How can an antibody grip a surface where acidic side chains lie among hydrophobic ones? Covering nonpolar groups is generally favorable, but burying a carboxylate without a partner is costly. That is the problem posed by this site on the N-terminal domain of an F1/V1/A1 ATPase alpha/beta subunit from an Armatimonadota bacterium.

Target sequence: MVVGKIWRISGPLVIAENMKGAQVYEVVEVGDEALIGEIIGLEGDRAIIQVYEDTGGLTVGEKVVGTGKPLLPY

Starting antibody Fv: VH: EVQLVQSGPEVKKPGASIKVSCRASGYNFSGRVLTWVRQAPGQGLEWMGWILPSIGLINSAQKFQGRVTMTTDTSTSTAYMEVRSLRSDDTAVYYCARFVYKRNSNDAKSYWGQGTLVTVSS VL: DIVMTQSPLSLPVTLGQPASISCRSSRGLVRVDGETKLNWFQQRPGQSPRRLIHNLSYRDSGVPDRFSGSGSRTDFTLKISRVEAEDVGVYYCMQSLNLLYTFGQGTKVEIK

Modelled complex:
């Protein structure tokens, strides 16, 4: 499992840094509220995350925690 | 103020289905996970599953997969939980709940519906 | 599935005295970020449950400071420093490490 932090917030999209070892389609917990999100892209040590919950309370620097698992088991 | 108000108690026969409603107010219903928990008489709490209304995303305990359907109506801020093919051991109080999680904070809280007693008897 | 096992299942207590409830998980609940994903719930007679403690030791809003949580990877304790009459009820631990949550079987607290 990986631990990164929010670098940028753009509506429902969050870019996190320090995400080396994360995988596309990995479910992540985003921010201090542990909002459910999914990695939809990787670039270097950054992950592009689609957040499925309301991002209005997030701030840059909050933790992003990878679960190592996709949301639906297949 | 967050409030979760559930439908009233029901009595059902085995083989029937039950649909419990949970009307939410005081928060962004569409953008937050809502959880269902049940409690058989004299027994402990049992997590059933959760739903994220904005995209209809559901996760549920394995024992309920196949018999339990969770849906929402975001226009009325109402969640529904349906149990099909009821058995006597489905007799329980069914709760909806919202678990506000905030790391390292004392302003986190849980909000619970009042519970819906469903009795399954022949 | 993570199994949560509580002891004791029934706990007679004396008003004004301390009380402790134990919970054990079948696997470690510490995440890579150092958070321990163990929560405590209280259910008073005839009422809906409420969460008391999240992430091992953080009290929820409005929870008295006589409640404290502690523990290690798999062994957890809820303490009530001085039991009051309103503390009668059933207490549950719950793991939240995975997207599938699991409650312990409960500990019934009642006054001797």
């Amino acid at each position: 499992m990986v631990v990164g932090k929010i670098w940028r917030i753009s509506g429902p999209l969050v870019i996190a840094e320090n995400m080396k070892g994360a995988q596309v389609y990995e479910v992540v917990e985003v921010g201090d509220e542990a909002l459910i999100g999914e990695i939809i892209g990787l670039e270097g040590d950054r992950a592009i995350i689609q957040v499925y919950e309301d991002t209005g309370g997030l701030t840059v620097g909050e933790k992003v925690v990878g679960t190592g698992k996709p949301l639906l088991p297949y | 103020e967050v409030q979760l108000v559930q439908s009233g108690p029901e009595v059902k026969k085995p083989g029937a289905s039950i649909k419990v409603s949970c009307r939410a107010s005081g928060y962004n219903f569409s953008g937050r996970v809502l959880t269902w928990v049940r409690q058989a008489p004299g027994q402990g709490l049992e997590w059933m599953g959760w739903i994220l209304p904005s995209i209809g995303l559901i996760n549920s305990a394995q024992k309920f997969q196949g018999r339990v359907t969770m849906t929402t109506d975001t226009s009325t801020s109402t969640a529904y939980m349906e149990v099909r093919s009821l058995r006597s051991d489905d007799t329980a109080v069914y709760y909806c709940a919202r678990f506000v999680y905030k790391r390292n904070s004392n302003d986190a809280k849980s909000y619970w519906g009042q519970g819906t007693l469903v009795t399954v008897s022949s | 599935d993570i199994v949560m096992t509580q002891s004791p299942l029934s706990l007679p207590v004396t008003l004004g005295q301390p009380a402790s409830i134990s919970c054990r998980s079948s696997r470690g609940l510490v995440r890579v970020d150092g958070e321990t994903k163990l929560n405590w719930f209280q259910q008073r007679p005839g009422q809906s449950p409420r969460r008391l403690i999240h992430n091992l030791s953080y009290r929820d809003s409005g929870v008295p400071d006589r409640f404290s949580g502690s523990g290690s990877r798999t062994d957890f304790t809820l303490k009530i420093s001085r039991v009051e009459a309103e503390d009668v009820g059933v207490y549950y631990c719950m793991q939240s490490l995975n997207l599938l949550y699991t409650f312990g079987q409960g500990t019934k607290v009642e006054i001797k």

Residues are numbered sequentially along each chain. HC and LC mark the antibody's heavy and light chains, and unmarked residues belong to the target. All structures and binding effects are computed estimates, untested by experiment. Each step makes one mutation in the current lead, initially the starting design.

## Step 1: HC Gly31

What does aspartate in place of HC Gly31 do in CDR-H1? Computed binding goes down. The glycine forms a backbone-to-backbone hydrogen bond with Asp54, while the mutant cannot be placed reliably on the target. A new carboxylate near Glu53 and Asp54 may be repelled.

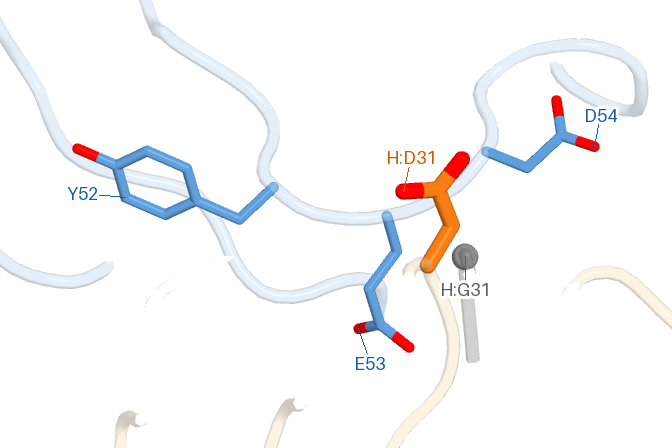
Aspartate in place of HC Gly31 near Tyr52, Glu53 and Asp54, with the old residue gray, the new one orange and the target blue. Only one of the repeated predictions is pictured each time, with dashes for its possible hydrogen bonds; the text counts only contacts that most of the models share.

## Step 2: LC Arg31

How does tyrosine in place of LC Arg31 fare in CDR-L1? It ranks far lower. Arginine forms a salt bridge with Glu29 and rests against Val65. The mutant's binding mode is uncertain, so the cause is too, though a rigid ring may fit poorly here.

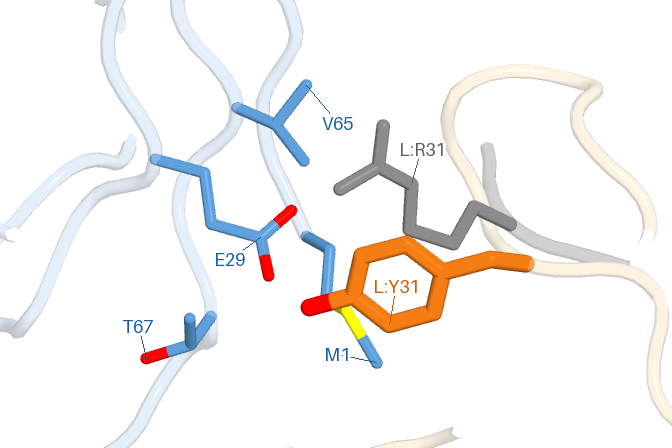
Tyrosine in place of LC Arg31, with Met1, Glu29, Val65 and Thr67.

## Step 3: HC Ser54

What follows from lysine in place of HC Ser54 in CDR-H2? Predicted affinity is essentially unchanged, and the current lead stays. Serine hydrogen-bonds to the Tyr52 backbone, whereas lysine only grazes that residue. A new backbone hydrogen bond between HC Val33 and Glu53 may compensate.

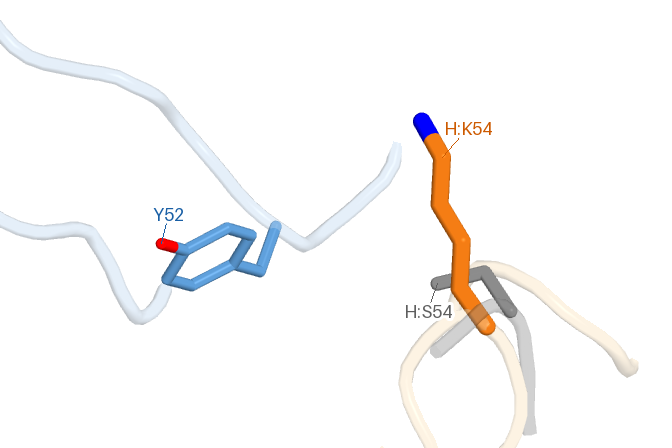
Lysine in place of HC Ser54, beside Tyr52.

## Step 4: LC Leu99

How does phenylalanine in place of LC Leu99 affect CDR-L3? Computed binding goes up, and this becomes the current lead. Leucine scarcely reaches Val27, but the ring lies against Val27, Glu29 and Ile36, probably filling spare room over the strands. LC Lys37 also gains a salt bridge with Glu29, although the acidic LC Glu35 now sits near it too.

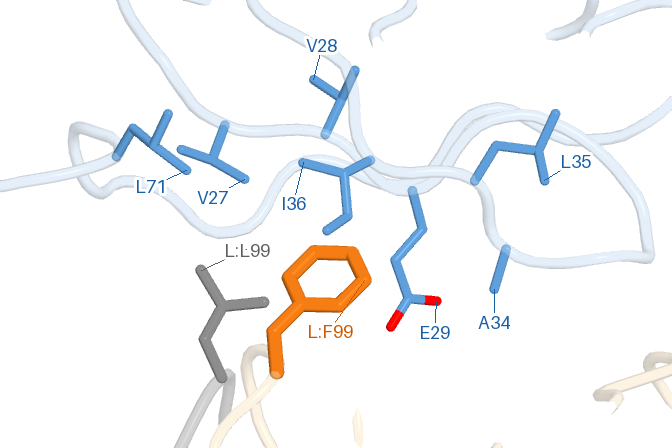
Phenylalanine in place of LC Leu99, with target residues including Val27, Glu29 and Ile36.

## Step 5: HC Lys102

What about arginine in place of HC Lys102 in CDR-H3? It ranks about level and is not kept. Lysine brushes Asp32 and Glu33, while arginine presses against Glu33 and forms a salt bridge. Meanwhile, LC Arg31 trades its Val65 contact for a hydrogen bond to the Gly66 backbone. The extra ion pair may barely repay the cost of displacing water.

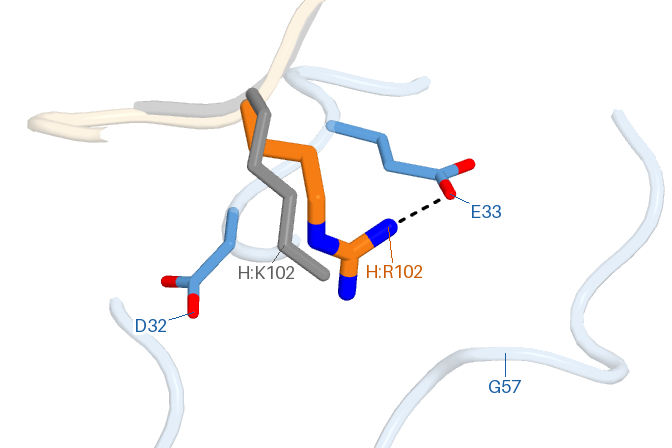
Arginine in place of HC Lys102, with Asp32, Glu33 and Gly57.

## Step 6: HC Leu52

Does isoleucine in place of HC Leu52, in CDR-H2, matter? It is predicted to be advantageous and is carried forward. Leucine contacts Tyr52 and Glu53, whereas isoleucine contacts Tyr52 and Ile36. Branching closer to the backbone seems to exchange an acidic neighbor for a better-matched hydrophobic one.

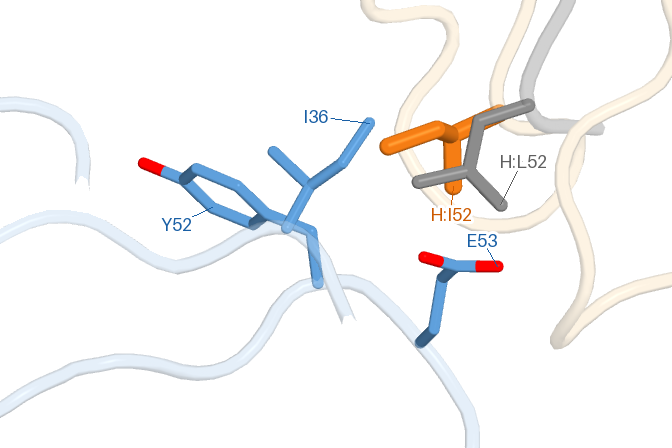
Isoleucine in place of HC Leu52, with Ile36, Tyr52 and Glu53.

## Step 7: HC Asn59

Where does tyrosine in place of HC Asn59, in CDR-H2, rank? It falls below the current lead. Asparagine lightly touches Leu71 and Leu72, and the larger tyrosine only skims Leu72. Elsewhere, HC Arg103 gains a salt bridge with Glu29 and LC Arg31 leaves Val65. The ring apparently adds bulk without useful packing, though these contacts do not fully explain the drop.

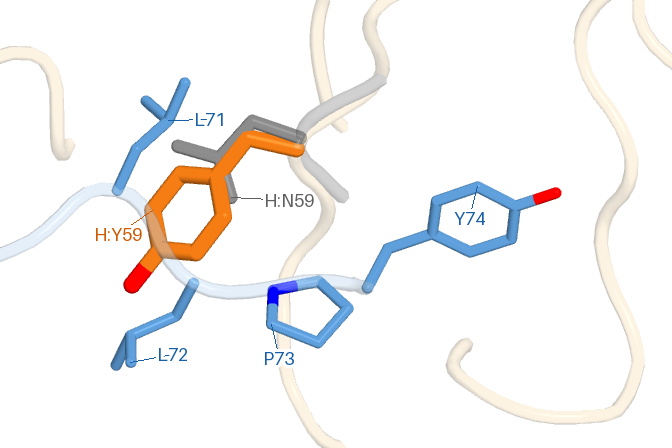
Tyrosine in place of HC Asn59, with Leu71, Leu72, Pro73 and Tyr74.

## Step 8: HC Ile55

What comes of phenylalanine in place of HC Ile55 in CDR-H2? Predicted affinity is higher, and the mutation joins the current lead. Isoleucine sits against Tyr52, while phenylalanine covers Gln50 as well. The broad ring plausibly suits these flat side chains enough to outweigh a lost backbone hydrogen bond between HC Val33 and Glu53.

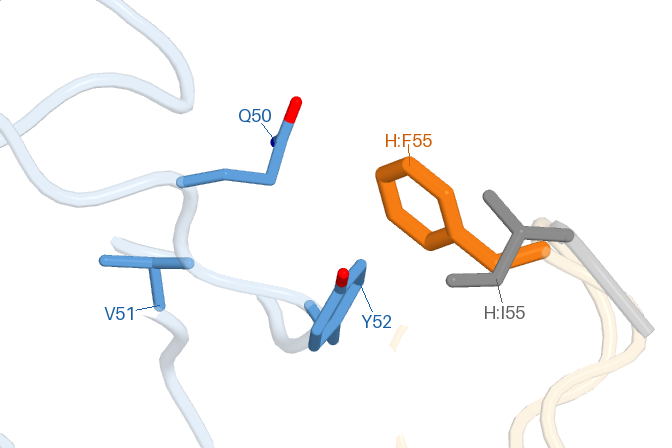
Phenylalanine in place of HC Ile55, with Gln50, Val51 and Tyr52.

## Step 9: HC Leu57

What is the effect of glycine in place of HC Leu57 in CDR-H2? Computed binding goes down sharply. Leucine spans Tyr52 and Leu71, but glycine makes no lasting contact, and HC Phe55 loses touch with Gln50. New polar contacts elsewhere, including a salt bridge between HC Arg103 and Asp32, apparently cannot replace this hydrophobic packing.

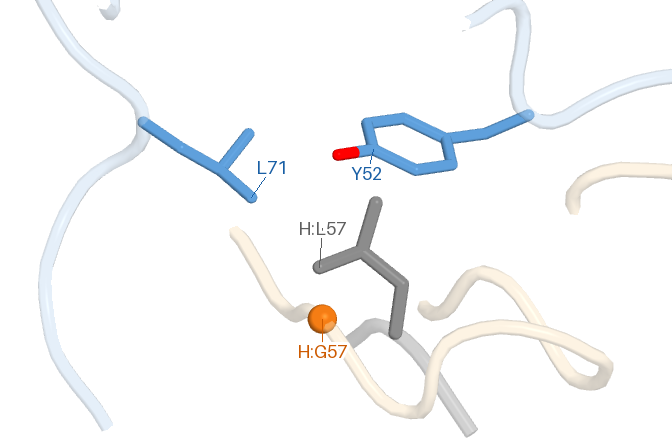
Glycine in place of HC Leu57, with Tyr52 and Leu71.

## Step 10: LC Lys37

How does the design respond to phenylalanine in place of LC Lys37 in CDR-L1? The mutation is predicted to be highly damaging. Lysine forms a salt bridge with Glu29, while the ring merely lies against it, probably covering the carboxylate without balancing its charge. LC Asp33 also loses contact with Val3.

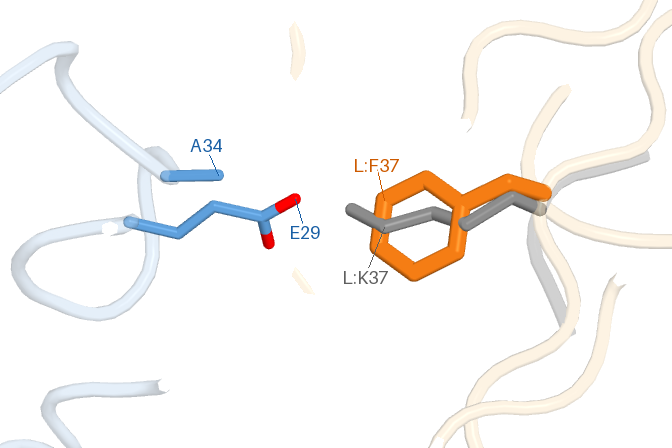
Phenylalanine in place of LC Lys37, with Glu29 and Ala34.

## Step 11: LC Arg31

What happens with glutamate in place of LC Arg31? Predicted affinity holds about steady, and arginine is retained. The Glu29 salt bridge and Val65 packing disappear, leaving two acids close together, and LC Asp33 leaves Val3. The contacts do not explain this tolerance, though LC Lys37 may be partner enough for Glu29. The tyrosine result in step 2, obtained in an earlier design, may therefore reflect shape more than lost charge.

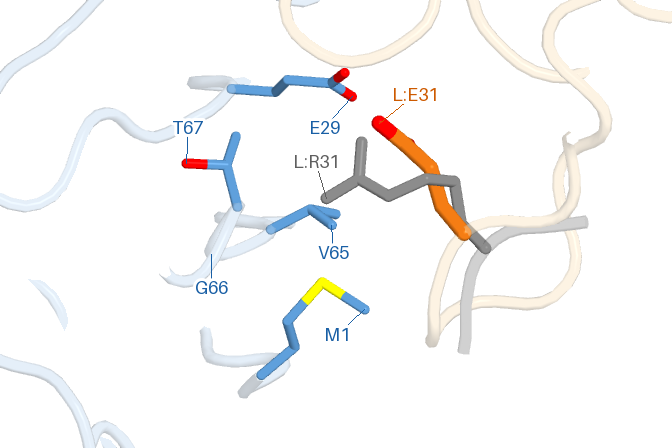
Glutamate in place of LC Arg31, with target residues including Glu29 and Val65.

## Step 12: HC Tyr101

What does aspartate in place of HC Tyr101 bring to CDR-H3? The design ranks lower. Tyrosine leans on Glu33 and Ala34, whereas aspartate makes only glancing contact with Asp32 and Glu33. Lost packing and a negative charge beside an acidic loop probably both contribute.

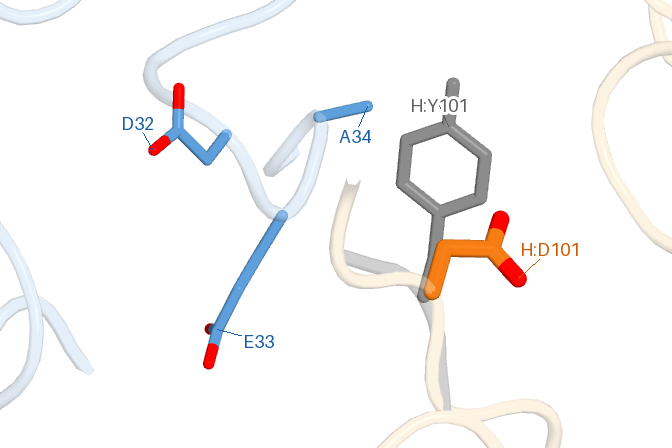
Aspartate in place of HC Tyr101, with Asp32, Glu33 and Ala34.

## Step 13: HC Ile52

How does phenylalanine in place of HC Ile52 compare? Predicted affinity is much lower. The ring keeps isoleucine's contacts with Ile36 and Tyr52 and adds Glu53, which leucine also touched. New backbone hydrogen bonds appear elsewhere, but LC Asp33 separates from Val3 and LC Asn98 from Thr67. The ring may be too large, shifting the whole antibody.

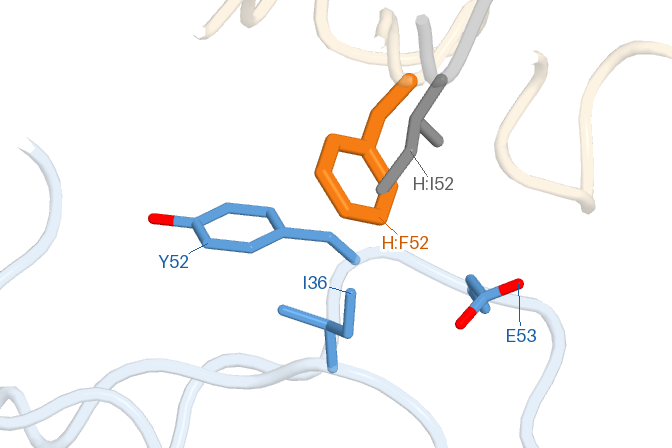
Phenylalanine in place of HC Ile52, with Ile36, Tyr52 and Glu53.

## Step 14: LC Val32

Does isoleucine in place of LC Val32, in CDR-L1, make a difference? It is predicted to be tolerated, without displacing the current lead. Both side chains rest on Met1, so the extra carbon seems to find little more to grip. LC Asp33 loses its Val3 contact at no evident cost.

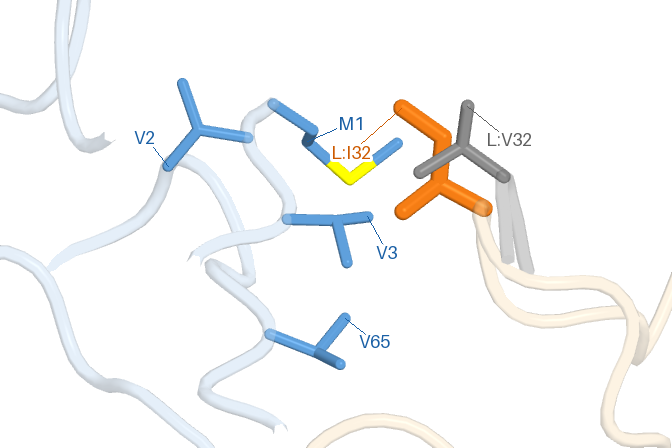
Isoleucine in place of LC Val32, with Met1, Val2, Val3 and Val65.

## Step 15: HC Phe55

What results from tyrosine in place of HC Phe55? Computed binding hardly moves, so phenylalanine stays. Both rings cover Gln50 and Tyr52, and tyrosine adds a hydrogen bond to Gln50. That bond may simply replace one to water, suggesting that the ring does the work.

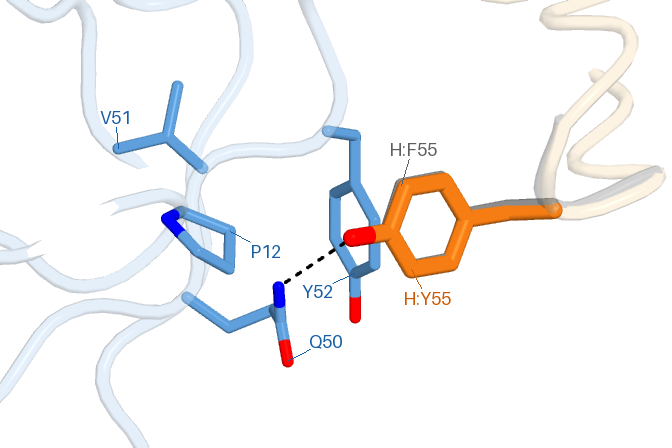
Tyrosine in place of HC Phe55, with Pro12, Gln50, Val51 and Tyr52.

## Step 16: HC Trp50

How does valine in place of HC Trp50 perform in CDR-H2? It ranks far below the current lead. Tryptophan lies against Ile36, while the mutant has no dependable modeled position. Removing the large indole may leave a cavity or deprive the loop of support.

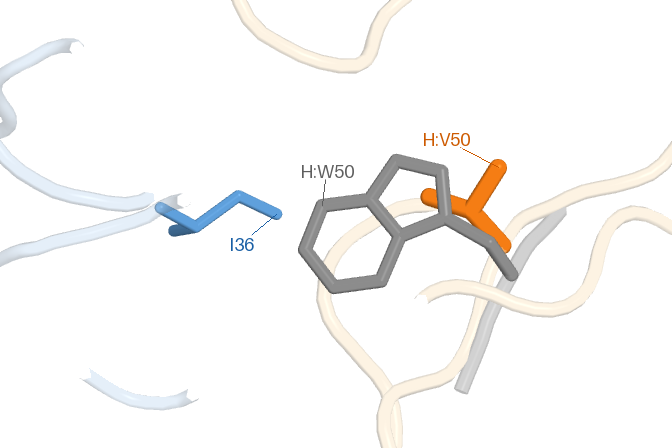
Valine in place of HC Trp50, overlaid on the earlier design's pose beside Ile36.

## Step 17: HC Arg32

What does leucine in place of HC Arg32 do in CDR-H1? Computed binding goes down steeply. Arginine forms a salt bridge with Glu33, whereas leucine just brushes Glu53 and Asp54. HC Val33 gains a backbone hydrogen bond to Glu53 and LC Phe99 reaches Ala34, but this acidic region appears to need the positive charge.

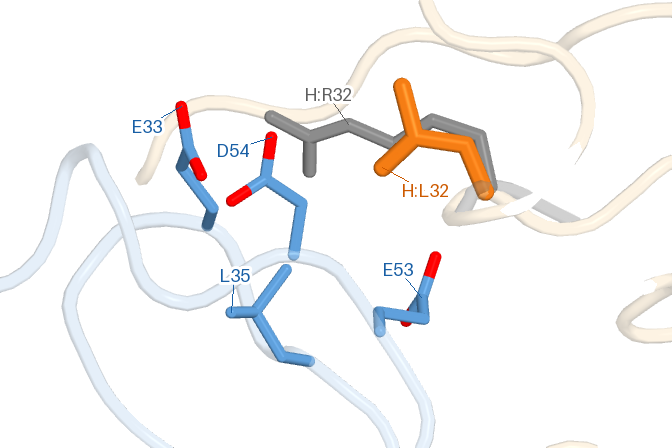
Leucine in place of HC Arg32, with Glu33, Leu35, Glu53 and Asp54.

## What this target asks of a binder

The best design carries LC Phe99, HC Ile52 and HC Phe55. It ranks far higher than the start, and its interface is modeled with confidence.

Final sequence: VH: EVQLVQSGPEVKKPGASIKVSCRASGYNFSGRVLTWVRQAPGQGLEWMGWIIPSFGLINSAQKFQGRVTMTTDTSTSTAYMEVRSLRSDDTAVYYCARFVYKRNSNDAKSYWGQGTLVTVSS VL: DIVMTQSPLSLPVTLGQPASISCRSSRGLVRVDGETKLNWFQQRPGQSPRRLIHNLSYRDSGVPDRFSGSGSRTDFTLKISRVEAEDVGVYYCMQSLNFLYTFGQGTKVEIK

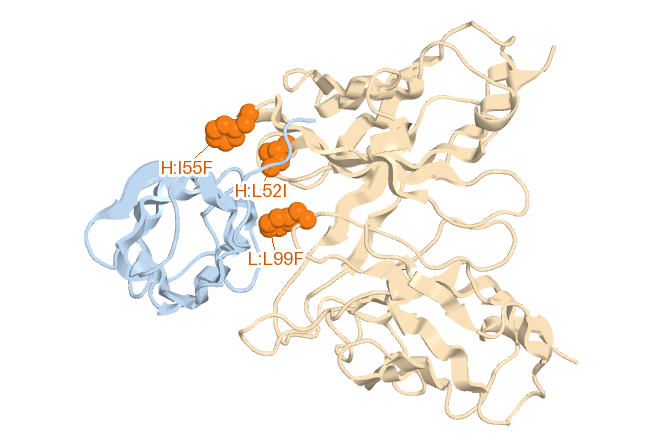
The whole final complex, with the target pale blue, the antibody pale orange and the changed side chains as orange spheres.

The predictions favor well-fitted hydrophobic packing around Val27, Ile36, Tyr52 and Leu71. That means phenylalanine at LC 99, tryptophan at HC 50, isoleucine at HC 52, phenylalanine or tyrosine at HC 55, and leucine at HC 57. HC Tyr101 adds a ring against Glu33 and Ala34.

They also favor two positive partners for the target's acids: HC Arg32 for Glu33 and LC Lys37 for Glu29. Other polar contacts seem to count for less, since arginine at HC 102 brings no predicted gain, and both lysine at HC 54 and glutamate at LC 31 are tolerated.

The modeled results argue against aspartate at HC 31 or HC 101, beside the acidic loops, and against hydrophobic replacements for the two positive partners. They also disfavor shrinking HC Trp50 or HC Leu57, and placing the tested aromatic rings at HC 52, HC 59 or LC 31.